The target is a bacterial DUF86 domain-containing protein. Its binding site is largely helical, with a hydrophobic patch bordered by charged side chains, and the binder is a nanobody that meets it through CDR2 and CDR3. All structures and binding outcomes here are computed predictions rather than measurements.

Target sequence: MVDENIILRKLSELEAYTSQIQDFRSISVDDYKNDWKSQRIIERTLQMMVESCVDIAGHIISDKKYRIPESYADAFIVLRENGIVDNKICRTMEQIAKFRNVIVHHYDRVDAEIVVGILRNRLKDFDKYKNAIVNWLKNNSHRHTQTTTDRSK

Starting nanobody: EVQLVESGGGLVQPGGSLRLSCAASGFTSSIKVMGWFRQAPGQEREFVALITRSGSFIDYSDSAKGRFTISRDNAKNTVYLQMNSLKPEDTGVYFCAARKEATPYIEEDEFDYWGQGTQVTVSS

In silico complex, binder last:
Amino acid sequence: MVDENIILRKLSELEAYTSQIQDFRSISVDDYKNDWKSQRIIERTLQMMVESCVDIAGHIISDKKYRIPESYADAFIVLRENGIVDNKICRTMEQIAKFRNVIVHHYDRVDAEIVVGILRNRLKDFDKYKNAIVNWLKNNSHRHTQTTTDRSK
Amino acid sequence: EVQLVESGGGLVQPGGSLRLSCAASGFTSSIKVMGWFRQAPGQEREFVALITRSGSFIDYSDSAKGRFTISRDNAKNTVYLQMNSLKPEDTGVYFCAARKEATPYIEEDEFDYWGQGTQVTVSS
């Protein structure tokens, strides 16, 4: 109950960031390189999108008292271990978390082709993660502890 | 379309070095990322290294980091893997891979094109 409201709010934030960054989906590599305002908006928004995904994972892990993750990427592994995300989503989110570390800690090494490539081709990965969390919330909120004789859900 | 041809594999003693090459041909202007995977007998293919066309983004597996160096020569459409301090656990078939999307993803199903592989054997 409590974790549902917090998680739903974080999912709404992720959706808002995803909608905002869509404005830049058609940006060229050269325009990205030559427009510091677009660079900062794009990089910061991607960072916030990844952090929202990690925060959602952290709330679930804390509420369910799962294994404590050693890193952002490991948080997604904990979700997979507990059947919340599949292997494909987990591996994708691990790589997104590692790329976020480049943006935050090594911003002079951010590859413009990679940023533009994510914008053009891979924003859907955040939607896949969102949908996996939403599906888990539906199953978790409909846990039937009062009966095991009727298995319809 | 795109063809990838690996070379440079062979037999080497522990602690030795090898340099693998992967020459790309065909519609190579579409390639944004190239990389290396390896497969030991009876095991799944695993990521080793990748590099973007610009060369500004490089990633390594934990086992490769510090010992292997990926580089590229865009004029030759060739990617290299310099492997130093080789260990018996580095033994396997090394595959070159390439893809059209400029993403940092390391999973094998994210790569569009594959070479035939080259054998690397590290034994005393």
């Amino acid at each position: 109950m409590v974790d549902e409201n917090i998680i739903l709010r974080k999912l709404s934030e992720l959706e808002a960031y995803t909608s905002q960054i869509q404005d830049f989906r058609s940006i060229s590599v050269d325009d990205y390189k030559n427009d510091w305002k677009s660079q900062r908006i794009i990089e910061r928004t991607l960072q916030m999108m990844v952090e929202s995904c990690v925060d959602i994972a952290g709330h679930i892990i804390s509420d369910k008292k799962y294994r404590i993750p050693e890193s952002y990427a490991d948080a997604f592994i904990v979700l997979r271990e507990n059947g919340i995300v599949d292997n494909k989503i987990c591996r994708t989110m691990e790589q997104i978390a590692k790329f976020r570390n480049v943006i935050v800690h090594h911003y002079d090494r951010v590859d413009a082709e990679i940023v533009v490539g994510i914008l053009r081709n891979r924003l859907k990965d955040f939607d896949k993660y969102k949908n996996a969390i939403v599906n888990w919330l539906k199953n978790n909120s409909h846990r039937h502890t009062q009966t095991t004789t009727d298995r319809s859900k | 379309e795109v063809q990838l041809v690996e070379s440079g594999g062979g037999l080497v003693q522990p602690g030795g070095s090898l340099r693998l090459s992967c020459a790309a041909s065909g519609f190579t202007s579409s390639i944004k990322v190239m990389g290396w995977f390896r497969q030991a007998p009876g095991q799944e293919r695993e990521f080793v290294a990748l590099i973007t066309r610009s060369g500004s983004f490089i990633d390594y597996s934990d086992s490769a980091k510090g010992r292997f160096t990926i580089s590229r020569d865009n004029a030759k459409n060739t990617v290299y893997l310099q492997m130093n301090s080789l260990k018996p656990e580095d033994t396997g078939v090394y595959f070159c891979a390439a893809r059209k999307e400029a993403t940092p993803y390391i999973e094998e199903d994210e790569f569009d094109y594959w070479g035939q592989g080259t054998q690397v054997t590290v034994s005393s």

Numbering runs sequentially along each chain, without an antibody scheme. The target's hydrophobic patch includes I96, F99, I114 and I118. Around it lie the basic K88, R91 and R122 and the acidic D111, E113 and D125. Each mutant is built on, and compared with, the best design so far, called the incumbent.

## Mutant 1: R53N

Binder R53, in CDR2, only grazes target E113. If we introduce R53N, predicted binding holds steady. Asparagine grazes E113 too, which suggests that the arginine contributes little in this arrangement. The starting design remains the incumbent.

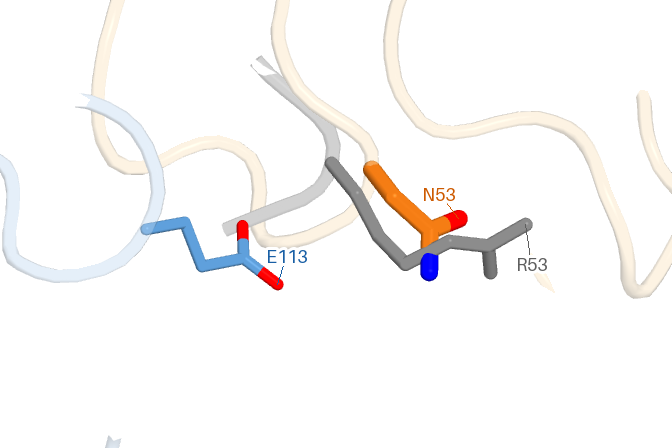
R53N beside target E113, with the old side chain in gray, the new one in orange and target residues in blue. Throughout, dashed lines are the polar contacts of just the one model drawn; the text goes by what most predictions agree on, which may be fewer bonds.

## Mutant 2: T52S and S54T

In CDR2, T52 and S54 both hydrogen-bond to target D111. T52 also rests against target D111 and I114, while S54 has a backbone hydrogen bond with target E113. Predicted binding after T52S and S54T is better than the incumbent's, and both are carried forward.

Each new hydroxyl still bonds to D111. The pair's other contacts drop away, but binder R53 gains a salt bridge with E113. The loop may settle in a way that favors this charge pair, though neither mutation can be credited alone.

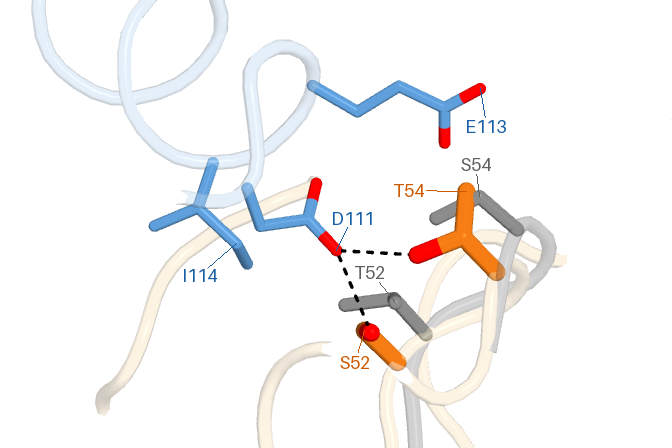
T52S and S54T with target D111, E113 and I114.

## Mutant 3: Y105K

Y105, in CDR3, lies against target T92, Q95, I96, R122 and D125, and hydrogen-bonds to D125. Predicted affinity with Y105K is severely compromised. The nanobody cannot be placed reliably, so its new contacts are unknown. A flexible, charged lysine is probably a poor substitute for a flat ring tipped with a hydroxyl.

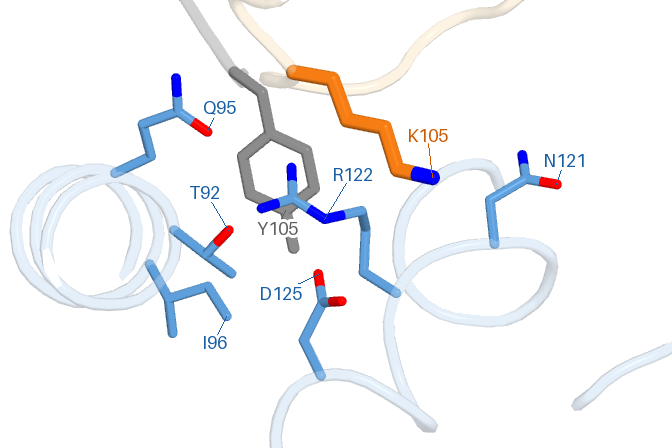
Y105K among target T92, Q95, I96, N121, R122 and D125.

## Mutant 4: E107G

E107G removes a CDR3 side chain that leans on target R91. The nanobody's modelled grip stays about as it was. Glycine hardly reaches R91, but binder D109 picks up a salt bridge with it, which may compensate. The incumbent keeps E107.

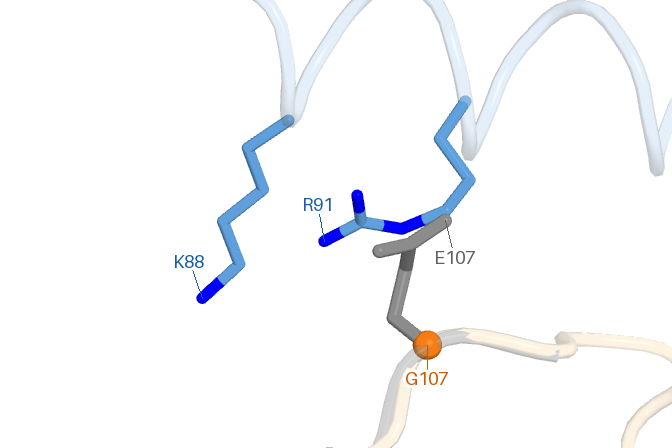
E107G near target K88 and R91.

## Mutant 5: P104I and I106G

In CDR3, P104 sits on target F99, I114 and I118, and I106 touches target Q95. If we introduce P104I and I106G, we see far looser predicted binding. No dependable pose emerges. Losing a rigid proline while adding a flexible glycine may disorder the loop, but the two effects cannot be separated.

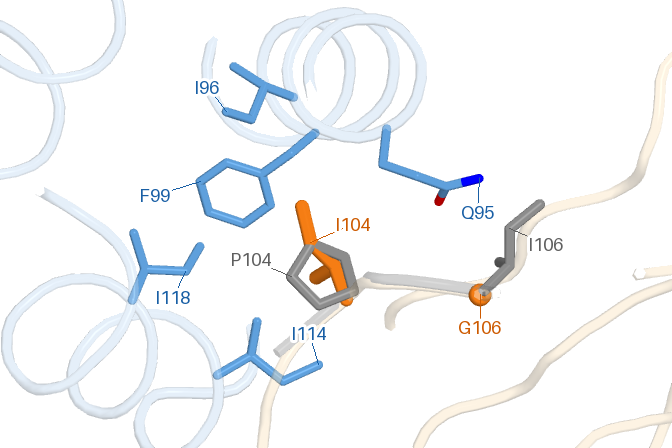
P104I and I106G with target Q95, I96, F99, I114 and I118.

## Mutant 6: Y105N

Y105N puts a small amide in place of the CDR3 ring that spans target T92, Q95, I96, R122 and D125. Computed binding is worse than the incumbent's.

Asparagine only brushes T92, R122 and D125, and the hydrogen bond is gone. Binder P104 also leaves target F99, and binder E110 loses its salt bridge with target K88. The tyrosine's fit seems to help seat the surrounding loop.

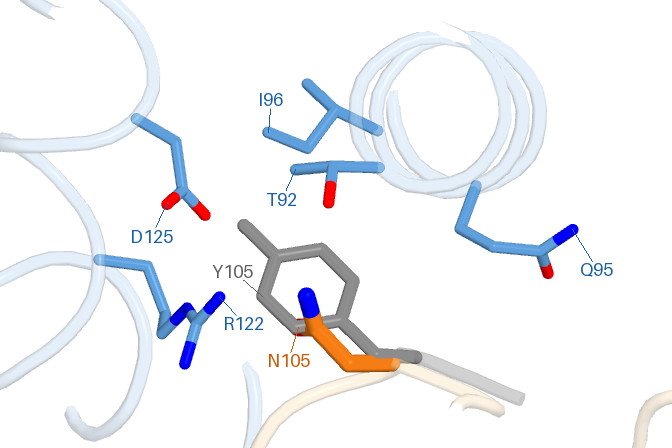
Y105N among target T92, Q95, I96, R122 and D125.

## Mutant 7: T54S and E101A

T54, in CDR2, hydrogen-bonds to target D111, while E101, in CDR3, touches target N121 and forms a salt bridge with R122. Expected affinity with T54S and E101A is greatly reduced. Serine keeps the D111 bond, whereas alanine makes no lasting contact. The lost salt bridge is a plausible cause, although reverting position 54 may also contribute.

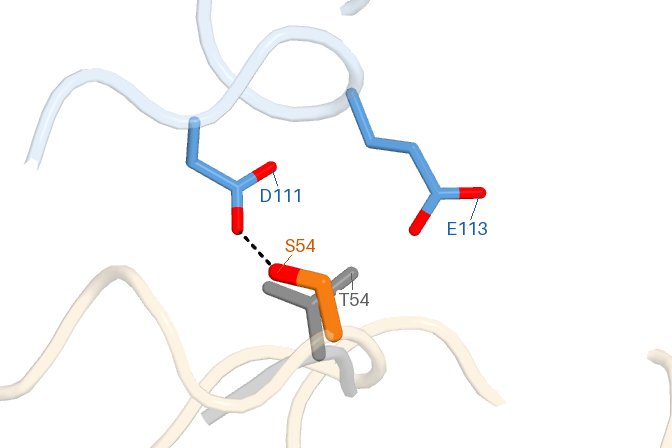
T54S beside target D111 and E113.

## Mutant 8: F57V and P104A

F57, in CDR2, covers target F99, D111 and I114, and P104, in CDR3, covers F99, I114 and I118. F57V and P104A shrink both side chains, and the predicted grip loosens sharply. No reliable pose is found. The smaller pair probably covers too little of the hydrophobic patch, though each mutation's share is unknown.

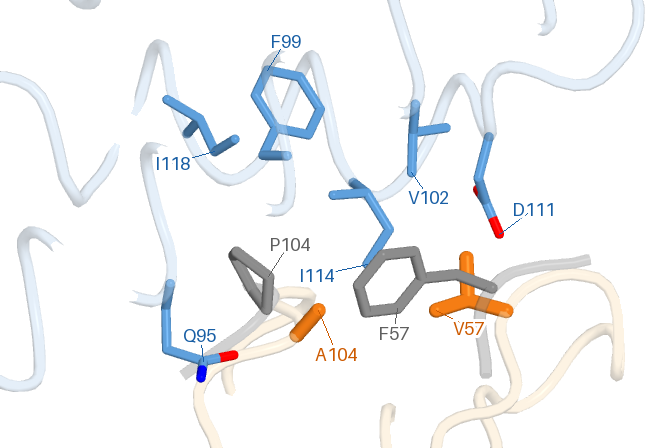
F57V and P104A with target Q95, F99, V102, D111, I114 and I118.

## Mutant 9: E101W and E110Y

Both CDR3 glutamates form salt bridges with target R122. E101 also touches target N121, and E110 pairs with target K88. Introducing E101W and E110Y gives much looser predicted binding. The placement is too uncertain to read contacts, but two bulky, neutral rings likely suit this basic edge less well than two acids.

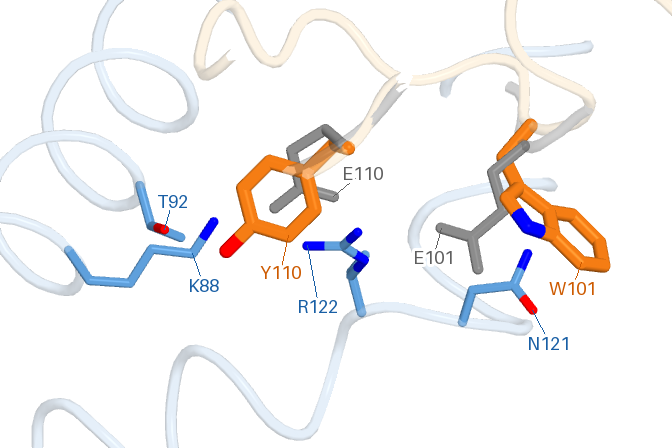
E101W and E110Y, laid onto the earlier design's pose, near target K88, T92, N121 and R122.

## Mutant 10: Y105W

Y105W enlarges the CDR3 ring that nestles among target T92, Q95, I96 and R122 and bonds to D125. Modelled binding is far worse than the incumbent's.

Tryptophan still bonds to D125 and touches Q95, I96 and R122, but no longer packs against T92 or D125. Binder F57 loses target F99, and binder E110 loses its bridge to target K88. The larger ring may shift the nanobody, so being aromatic appears insufficient here.

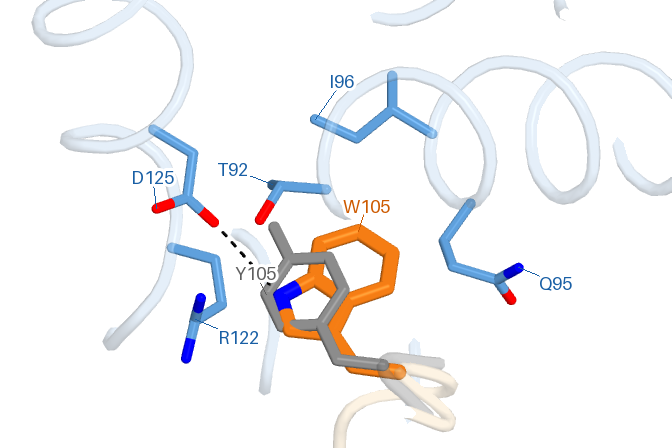
Y105W among target T92, Q95, I96, R122 and D125.

## Mutant 11: F57N

Binder F57 lays its ring against target F99, D111 and I114. Predicted affinity with F57N is badly compromised. Asparagine merely skims all three. This single mutation suggests that CDR2 needs a large nonpolar side chain to cover its share of the hydrophobic patch.

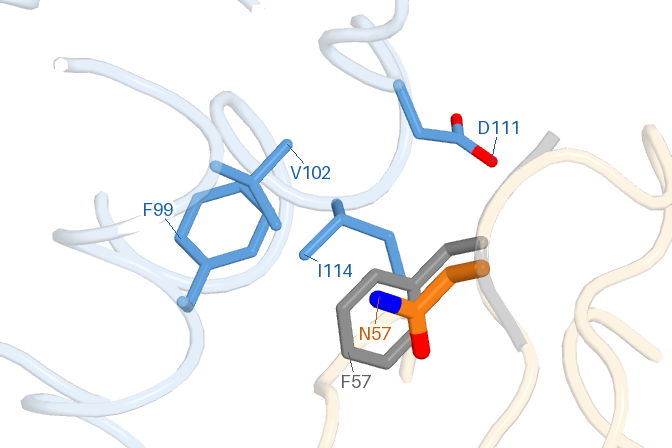
F57N with target F99, V102, D111 and I114.

## Mutant 12: A102V

A102V adds bulk where CDR3 meets target E113 and I114. The computed grip becomes much looser.

Valine keeps both contacts, but CDR2 loses the S52 hydrogen bond to target D111, the R53 bridge to E113 and the F57 contact with F99. The branched side chain may act as a wedge, lifting the neighboring loop away.

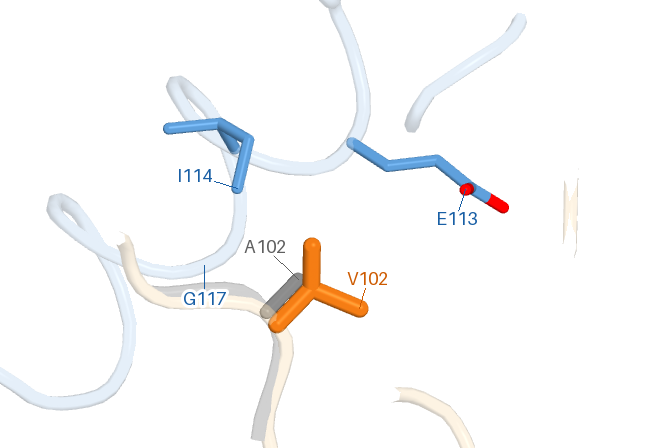
A102V against target E113, I114 and G117.

## Mutant 13: D59S

D59, in CDR2, makes only glancing contact with target Q95 and K98. If we introduce D59S, predicted binding is essentially unchanged. Serine has no persistent target contact, consistent with a peripheral position. The incumbent keeps D59.

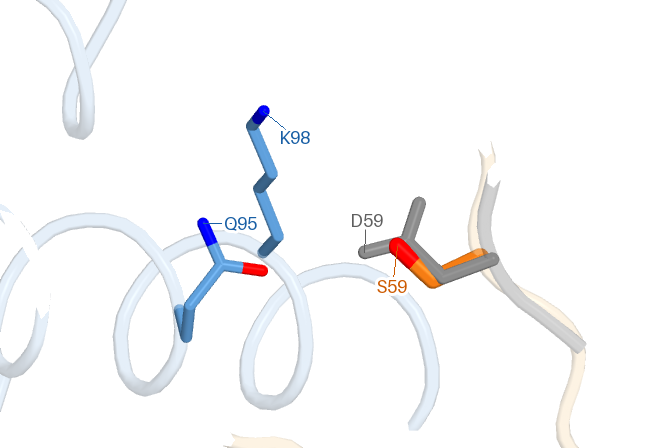
D59S near target Q95 and K98.

## Mutant 14: Y105D

Y105D places a short acid where the binder's tyrosine contacts target T92, Q95, I96, R122 and D125. Expected binding falls far below the incumbent's. There is no trustworthy pose to inspect. Losing the ring's fit is again the likely problem, perhaps worsened by repulsion from D125.

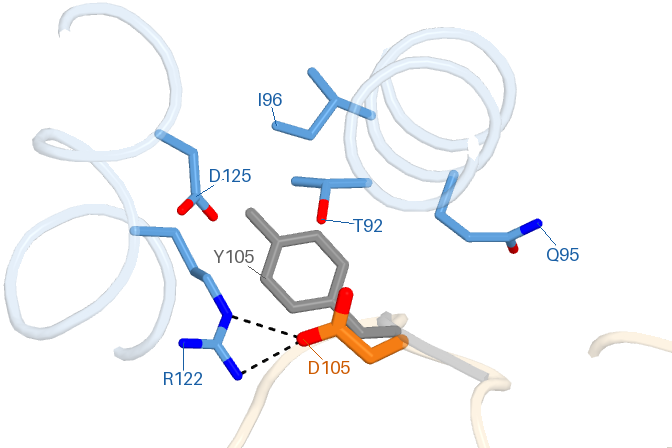
Y105D among target T92, Q95, I96, R122 and D125.

## Mutant 15: R53L

In the incumbent's CDR2, R53 forms a salt bridge with target E113. Predicted affinity with R53L is reduced. Leucine cannot pair with the acid and finds no stable contact. R53N was probably tolerated because the starting design has no such bridge to lose: a residue's value can depend on earlier mutations.

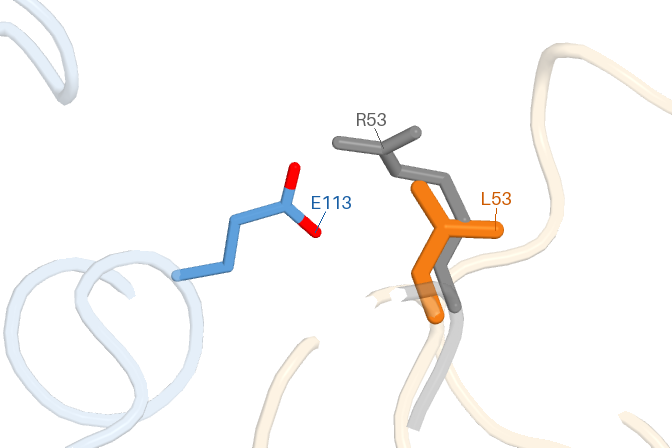
R53L beside target E113.

## Mutant 16: I106Y

I106Y replaces a CDR3 side chain that rests on target Q95. The nanobody's predicted grip tightens, and this mutant becomes the incumbent. Y106 still packs against Q95, adds a backbone hydrogen bond with it and reaches target K98. The longer ring plausibly suits these long polar side chains and helps the backbone settle closer.

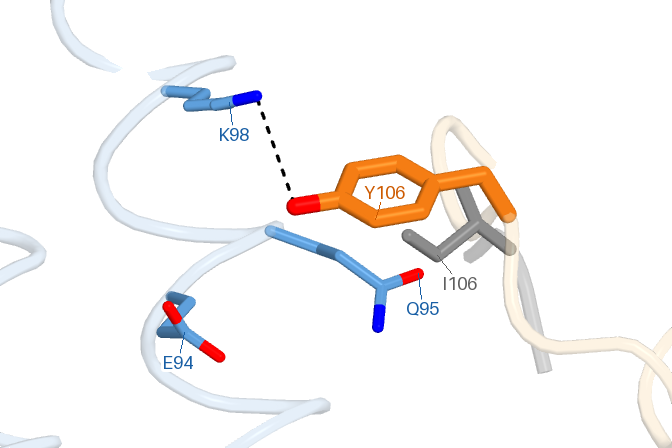
I106Y with target E94, Q95 and K98.

## Mutant 17: E107D

E107D shortens the CDR3 acid that leans on target R91. With it we see tighter predicted binding, and the mutation is kept.

Aspartate retains that packing, forms salt bridges with target K88 and R91, and hydrogen-bonds to target Q95. The shorter side chain probably positions the same charge better. This also fits the indifference to E107G, which removed a glutamate making none of these polar bonds.

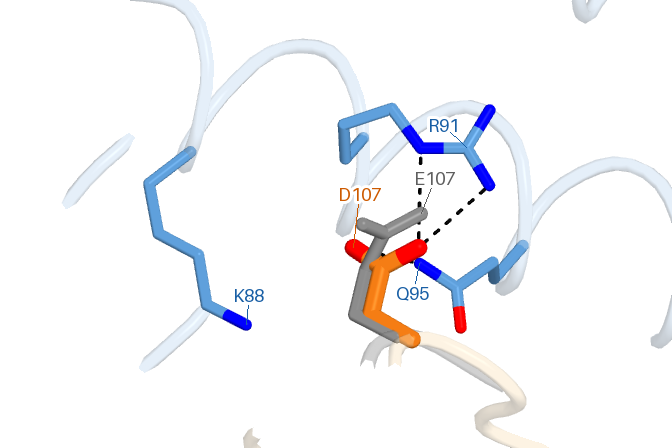
E107D with target K88, R91 and Q95.

## What the target wants

The best design carries T52S, S54T, I106Y and E107D. It is predicted to bind far better than the starting nanobody, with a confidently modelled interface.

Final nanobody: EVQLVESGGGLVQPGGSLRLSCAASGFTSSIKVMGWFRQAPGQEREFVALISRTGSFIDYSDSAKGRFTISRDNAKNTVYLQMNSLKPEDTGVYFCAARKEATPYYDEDEFDYWGQGTQVTVSS

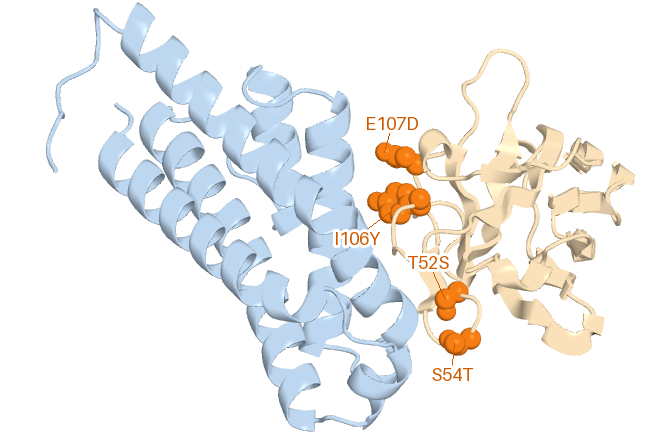
The final complex, with the target in pale blue, the binder in pale orange and side chains that differ from the start as orange spheres.

The predictions favor a closely fitted core, with binder F57 and P104 over the target's hydrophobic patch, a small alanine at 102, and tyrosine at 105 reaching target D125. Around that core, they favor binder hydroxyls at 52, 54 and 56 for target D111, arginine at 53 for E113, and tyrosine at 106 against Q95. Acids at binder positions 101, 107, 109 and 110 complement target K88, R91 and R122, with aspartate preferred at 107.

The predictions argue against replacing Y105, even with another aromatic, and against shrinking F57, enlarging A102 or giving up the established salt bridges to target E113 and R122.